Swaps in a minibinder against a sigma factor 54 core-binding domain protein

The target was the RNA polymerase sigma factor 54 core-binding domain-containing protein of Rhizobacter sp. Root404, possibly a single domain of it.

Target sequence: MHAHLRAQAERLPLPEAERTLVGTIIDALDDDGYFRQDLADVAARAGLDLERDYFELNTALRLVQSLQPAGVGARTLAESALLQMRRRVRGAAARRASPGSTRDPR

Starting binder sequence: SMFDLSPAETKSFKGHLINFLVDMGAEEDKAKIAKAETAKEMFDIMMSYGKRNGVADESRESLYDLVDAIKAQHAAQ

In silico complex, binder last:
């Protein structure tokens, strides 16, 4: 699981600081791919403060949640269901995208 | 029915849907969910959202999974 996720993250065009945060989040996942640790504790181990650095940490978590398989990085089963719905909506929008077609911006 | 949720489960369902719609930038649907009083109203709003995005069947499946997860969480308490 973790090695597969790291390989995917390495393919993303990320700044070094953001890549480090993504790696920290991946390392915190359990064997089933859930993020069950306290985000404040994970932040503190990375030398960060959740209140100060919330946006960057939440962005890193959401990037991990964009990886395969669908639902990875979810904190709960409910969140996993919504990550799958997000994937389906965004996938359909991408399939409709074509030159000259009217579409909503993402 | 599976949308016969307790008040606590209904609040959880609404919270999850609002967060999802914020993430998707769907402000009109977010406002409709915020005003909804029942799980059935919220489900119908999300089905309309899914239909407009060409993913009605997939949306139904995901919403059923969400409700099941919420019920399982509250049943374990």
């Amino acid at each position: 699981m973790h090695a597969h996720l790291r390989a995917q993250a390495e393919r993303l065009p990320l700044p070094e600081a953001e890549r480090t945060l993504v790696g920290t989040i991946i390392d915190a996942l359990d064997d089933d791919g859930y993020f069950r640790q306290d985000l404040a504790d994970v932040a503190a181990r990375a030398g960060l403060d959740l209140e100060r650095d919330y946006f960057e940490l939440n962005t890193a978590l959401r990037l991990v949640q964009s990886l395969q398989p669908a639902g990875v990085g979810a904190r709960t089963l409910a969140e996993s269901a919504l990550l799958q719905m997000r994937r389906r909506v965004r996938g359909a929008a991408a399939r409709r995208a074509s030159p000259g077609s009217t579409r909503d911006p993402r | 029915s599976m949308f016969d949720l307790s008040p606590a489960e209904t609040k959880s369902f609404k919270g999850h849907l609002i967060n999802f719609l914020v993430d998707m930038g769907a402000e009109e649907d977010k406002a409709k969910i915020a005003k909804a009083e029942t799980a059935k109203e919220m489900f119908d709003i999300m089905m309309s959202y899914g239909k407009r995005n060409g993913v009605a069947d997939e949306s139904r499946e995901s919403l059923y999974d969400l409700v099941d997860a919420i019920k399982a969480q509250h049943a374990a308490q």

All structures and binding effects described here, however plausible, were computed and not measured.

Step 1 made the binder swaps M24L/E61Q. M24, in helix 1, had rested against target R86, V89 and R90, and E61, in helix 4, had formed a salt bridge with target R88. The variant was inferior by the score, and the starting design remained the parent. It could not be placed reliably, perhaps because glutamine lacks the charge that attracted R88.

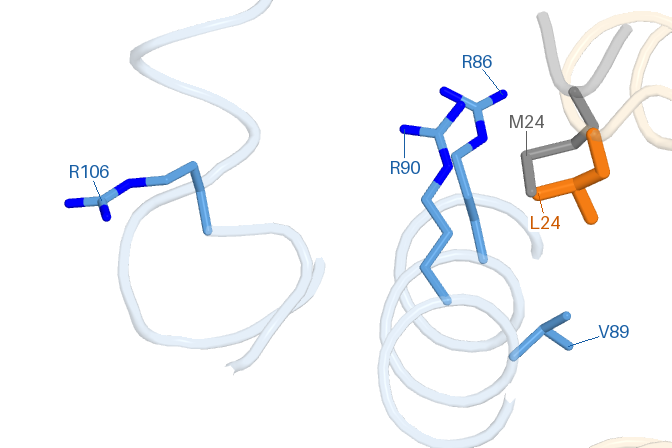
M24L near target R86, V89 and R90, with the old side chain in gray, the new one in orange and target residues in blue. The close-ups each come from a single predicted structure, whose polar contacts are dashed; some don't hold up in repeat predictions, and the text doesn't count them.

Step 2 introduced H16R/F20N/L63W. H16 had contacted target A78 and L82, F20 had covered L82, M85 and R86, and L63 had only grazed M85. This design came out far behind in the prediction, with no dependable binding geometry. Polar replacements at 16 and 20 probably suited the greasy patch poorly.

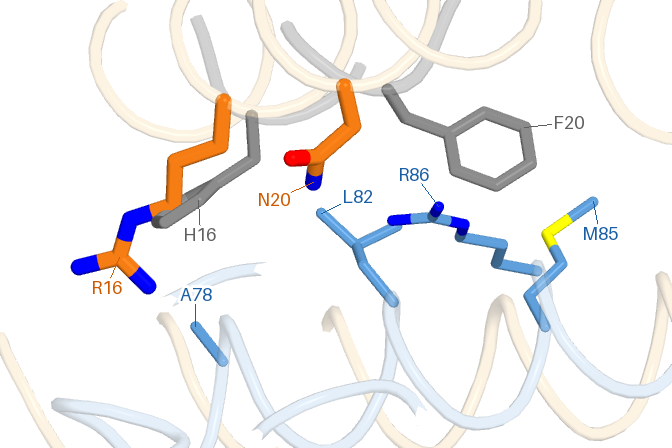
F20N and H16R overlaid on the parent's pose, with target A78, L82, M85 and R86.

Step 3 combined F20E, at the ring lying over target L82, M85 and R86, with E58L, where the binder had touched R88 and made a backbone hydrogen bond to it. The result was far inferior by the score, and its placement was uncertain. Burying a carboxylate against leucine and methionine would likely be costly.

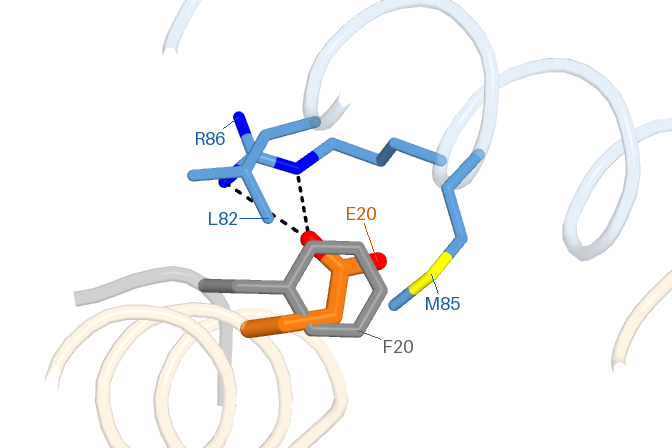
F20E with target L82, M85 and R86.

In step 4, H16L/M24Y replaced the histidine beside target A78 and L82 and the methionine beside R86, V89 and R90. The pair came out ahead in the prediction and became the parent. L16 contacted L82, while Y24 lay against R90 and hydrogen-bonded to it and to the R86 backbone. Binder N19, F20 and V55 gained contacts with L82, V89 and A92, respectively, as helix 3 lost its contacts with M85 and its Y49 contact with V89. Either better nonpolar matching at 16 or the new hydrogen bonds could have helped.

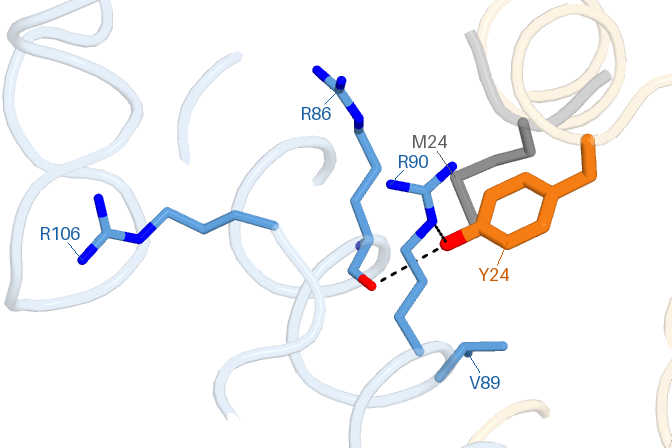
M24Y with target R86, V89 and R90.

Step 5 applied L16K/N19L to two binder residues that both touched target L82. By the score, the variant was far inferior to the new parent. No trustworthy pose emerged, possibly because lysine brought a positive charge to a nonpolar spot on an arginine-rich helix.

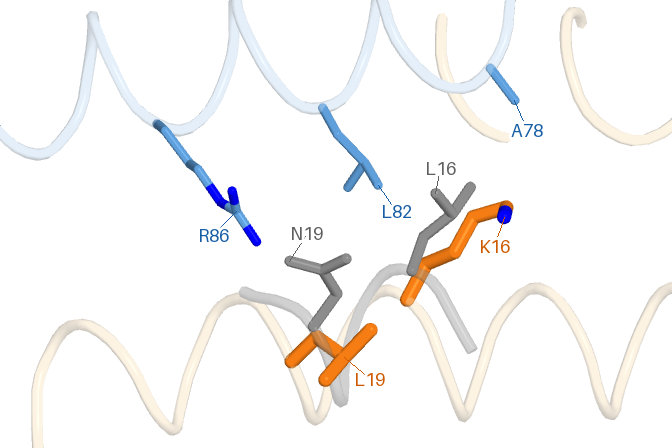
L16K and N19L with target A78, L82 and R86.

Step 6 tested D23L/E61Y, where the two acids had formed salt bridges with target R86 and R88, respectively. The prediction put it far behind and left its position unresolved. Losing two charge pairs at once may have been responsible, though neither loss was tested alone.

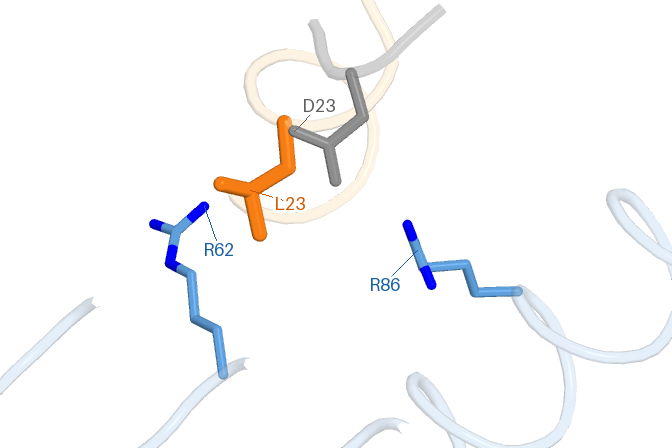
D23L with target R62 and R86.

Step 7 made F20W/D65I. F20 now spanned target L82, M85, R86 and V89, and D65 had a salt bridge with R88. This variant proved far inferior by the score and had no credible docking arrangement. Tryptophan may have been too bulky, and isoleucine could not pair with the arginine.

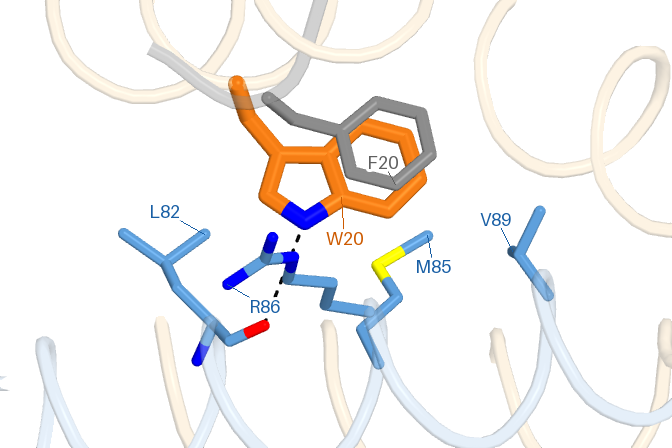
F20W with target L82, M85, R86 and V89.

Step 8 introduced S62V/Q73H in helix 4. S62 had touched target M85 and hydrogen-bonded to R88, while Q73 had hydrogen-bonded to T76 and the backbone of L77 and A78. The design fell far behind in the prediction, without a reliable pose. Valine lacks the serine hydroxyl, and a rigid histidine ring may have fitted the backbone site poorly.

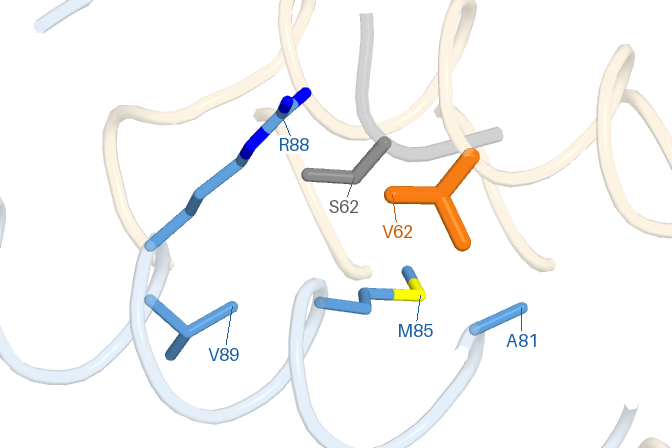
S62V with target A81, M85, R88 and V89.

Step 9 paired D23N, at the salt bridge to target R86, with V55Q, at a contact with A92 and A93. The score rated it far inferior, and the complex was poorly defined. A longer, polar glutamine was plausibly a bad match for two small alanines, although the lost charge may also have mattered.

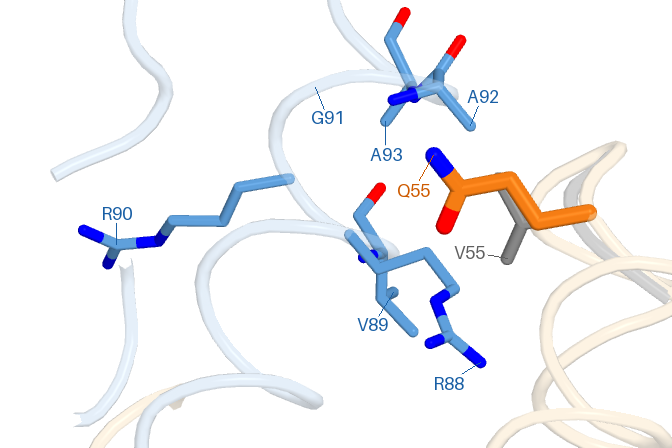
V55Q overlaid on the parent's pose, with target R88, V89, A92 and A93.

Step 10 brought in S59D/A69I/A72I. S59 had lightly brushed target V89, A69 had sat against L77, and A72 had only skimmed L77. The combination came out far behind in the prediction and could not be positioned with confidence. The isoleucines may have crowded L77, or the aspartate may have sat too near nonpolar residues.

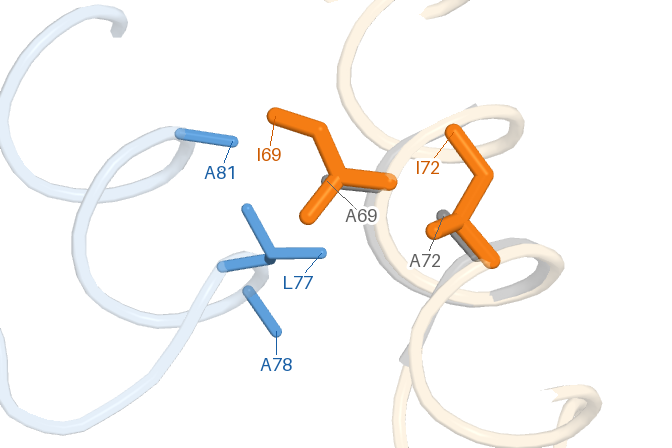
A69I and A72I overlaid on the parent's pose, with target L77, A78 and A81.

In step 11, F20M/Y24N replaced the ring covering target L82, M85, R86 and V89 and the tyrosine bonded to R86 and R90. The variant was far inferior by the score, with an uncertain binding mode. Removing both rings presumably left too little surface against the target helix.

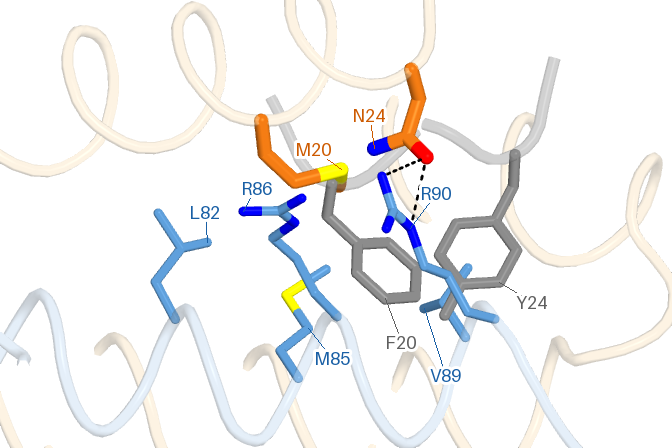
F20M and Y24N with target L82, M85, R86, V89 and R90.

Step 12 made E37K/Q73E/H74E. Binder E37 and H74 had no persistent target contacts, whereas Q73 had bonded to target T76 and the backbone of L77 and A78. The design came out behind in the prediction. E73 kept those hydrogen bonds and lay against L77 and A78 instead of T76, while K37 and E74 stayed clear of the target. The contacts did not explain the decline.

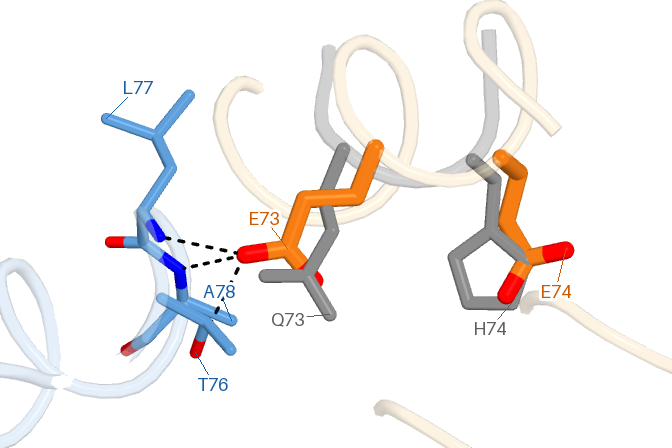
Q73E and H74E with target T76, L77 and A78.

Step 13 tried N19P/V55Y, at residues that had touched target L82 and the A92 and A93 pair, respectively. It was far inferior by the score and gave no convincing pose. Proline probably disturbed helix 1, and tyrosine may have been too large for the valine's place.

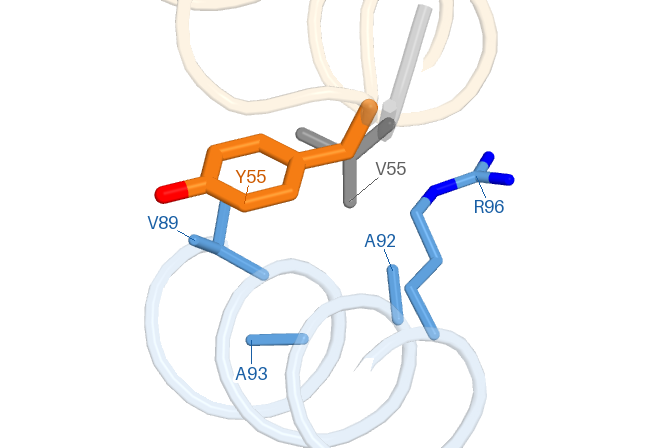
V55Y with target V89, A92, A93 and R96.

Step 14 shortened two side chains with L16A/E61D. L16 had met target L82, and E61 had paired with R88. The prediction placed this design far behind, and its orientation was unsettled. Both replacements may have fallen short of their partners, even though aspartate kept the charge.

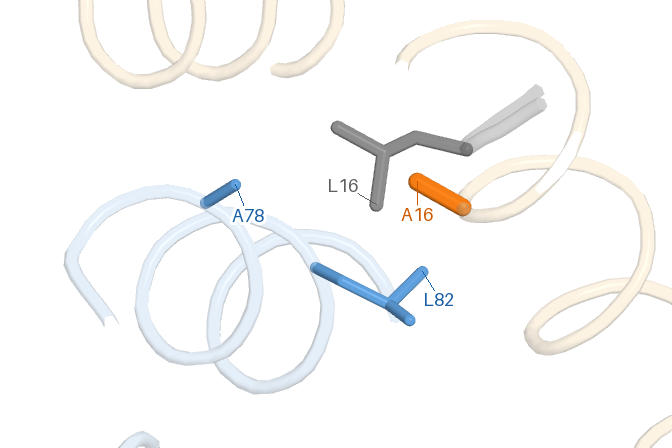
L16A with target A78 and L82.

Step 15 used L16P/D65N, altering the binder's contact with target L82 and a salt bridge to R88. The variant was far inferior by the score, again without a dependable placement. A helix-breaking proline and a neutralized acid were both plausible causes.

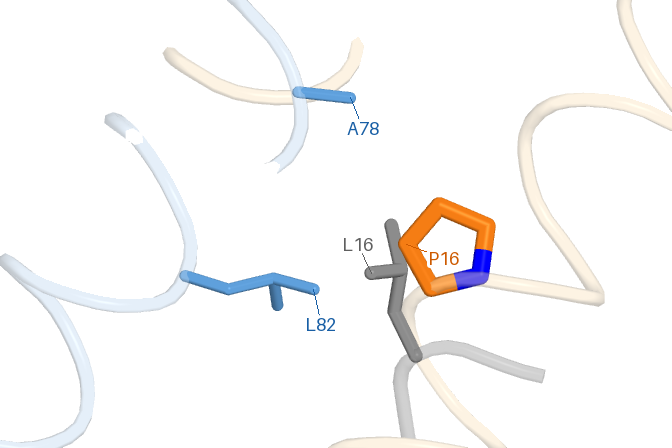
L16P with target A78 and L82.

Step 16 introduced N19H/E58P. N19 had lain beside target L82, and E58 against R88 and A92. This pair came out far behind in the prediction, leaving the interface undefined. Proline may have distorted the early part of helix 4, and the histidine's share was unknown.

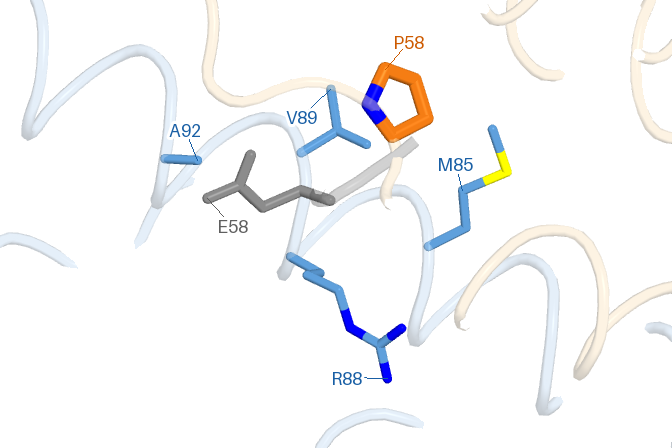
E58P overlaid on the parent's pose, with target M85, R88, V89 and A92.

Step 17 made Y24M/G50A/S59A. Y24 had hydrogen-bonded to target R86 and R90, G50 had no lasting contact, and S59 had grazed V89. By the score, the result was inferior. M24 lay against R86, V89 and R90, A59 just reached M85, and A50 made no steady contact. Binder Y49 and N53 returned to V89, and N53 bonded to R96, but the step 4 gains at N19, F20 and V55 disappeared. That partial return to the starting arrangement may explain the decline.

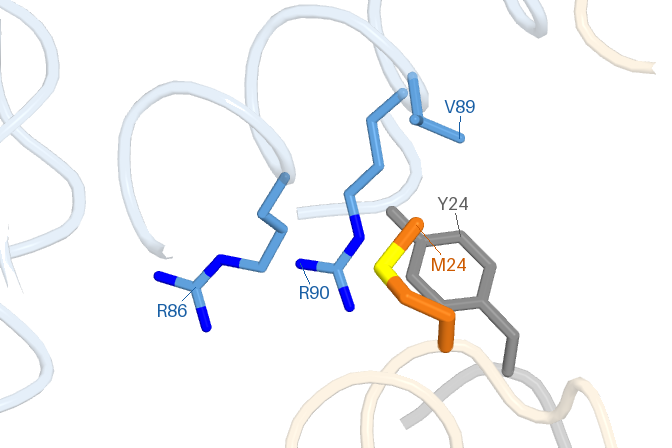
Y24M with target R86, V89 and R90.

Step 18 combined D23S/Y24M/S59M, replacing the salt bridge to target R86, the tyrosine bonded to R86 and R90, and the serine near V89. The variant was superior by the score and became the parent. S23 touched R86 and made a backbone hydrogen bond to R90, M24 rested on R90, and M59 reached M85. Binder G54 gained a backbone hydrogen bond to R96, E58 a salt bridge with R96, and L66 a contact with L82. Since Y24M also appeared in step 17, the difference probably lay elsewhere, perhaps in M59 filling space beside M85. Neither the D23 charge nor the tyrosine was indispensable.

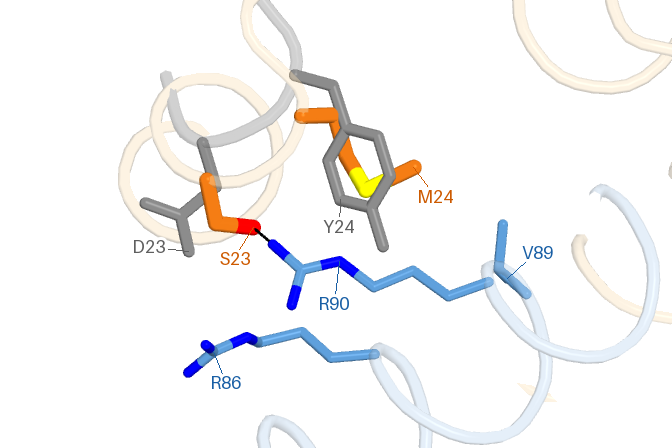
Y24M and D23S with target R86, V89 and R90.

Step 19 applied S23F/Q73D. S23 had contacted target R86 and R90, and Q73 had bonded to T76 and the backbone of L77 and A78. The pair came out ahead in the prediction and was kept. F23 lay against both arginines, and D73 preserved the hydrogen bonds while also resting against L77. Binder N19 gained a hydrogen bond to R86 and A69 a contact with A78, while F20 lost L82. An aromatic face suits arginine side chains, and aspartate suits backbone amides near a helix start, so either swap could have contributed.

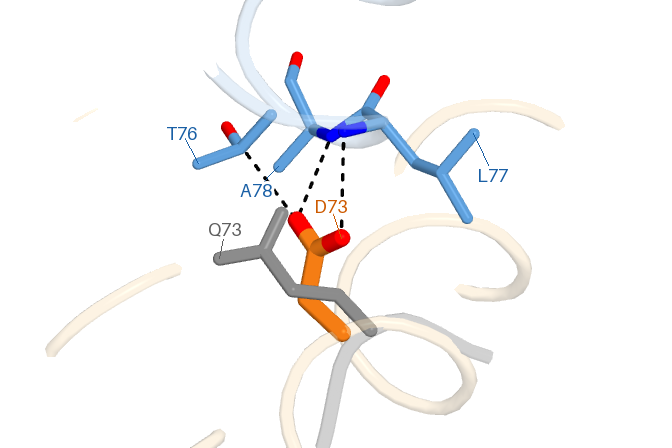
Q73D with target T76, L77 and A78.

The step 19 design was the best overall, far superior to the start by the score and with a confidently predicted interface. It carried H16L/D23F/S59M/Q73D, with position 24 back at methionine.

Final binder sequence: SMFDLSPAETKSFKGLLINFLVFMGAEEDKAKIAKAETAKEMFDIMMSYGKRNGVADEMRESLYDLVDAIKADHAAQ

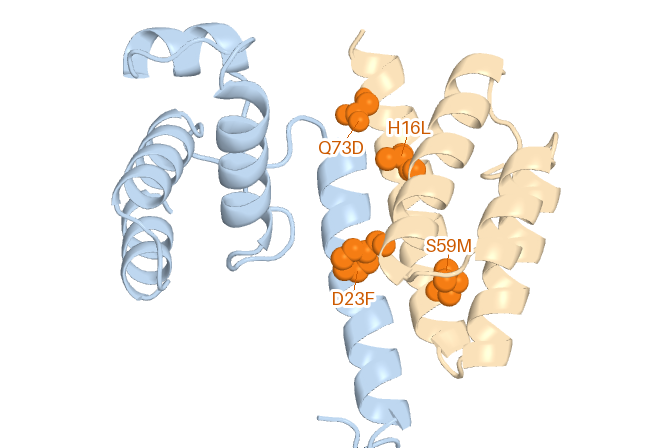
The final complex, with the target in pale blue, the binder in pale orange and side chains that differ from the start as orange spheres.

The predictions favored nonpolar binder side chains along the target helix: L16 and L66 at L82, F20 and M59 at M85 and V89, and F23 and M24 against the arginines, with F23 spanning R86 and R90. Compact residues suited the ends, with V55 at A92 and A93 and A69 at L77 and A78. The favored polar partners were binder N19 for R86, S62 and D65 for R88, E58 and the G54 backbone for R96, and D73 for T76 and the adjoining backbone.

The predictions disfavored designs with prolines in the contacting helices, charged or very small residues at 16, bulkier residues at 55 or 69, or any tested replacement of F20, S62 or D65. Designs that replaced E61 also fell behind, although it was not among the final contacts. Because every step changed several residues, these preferences remained inferences from combined swaps.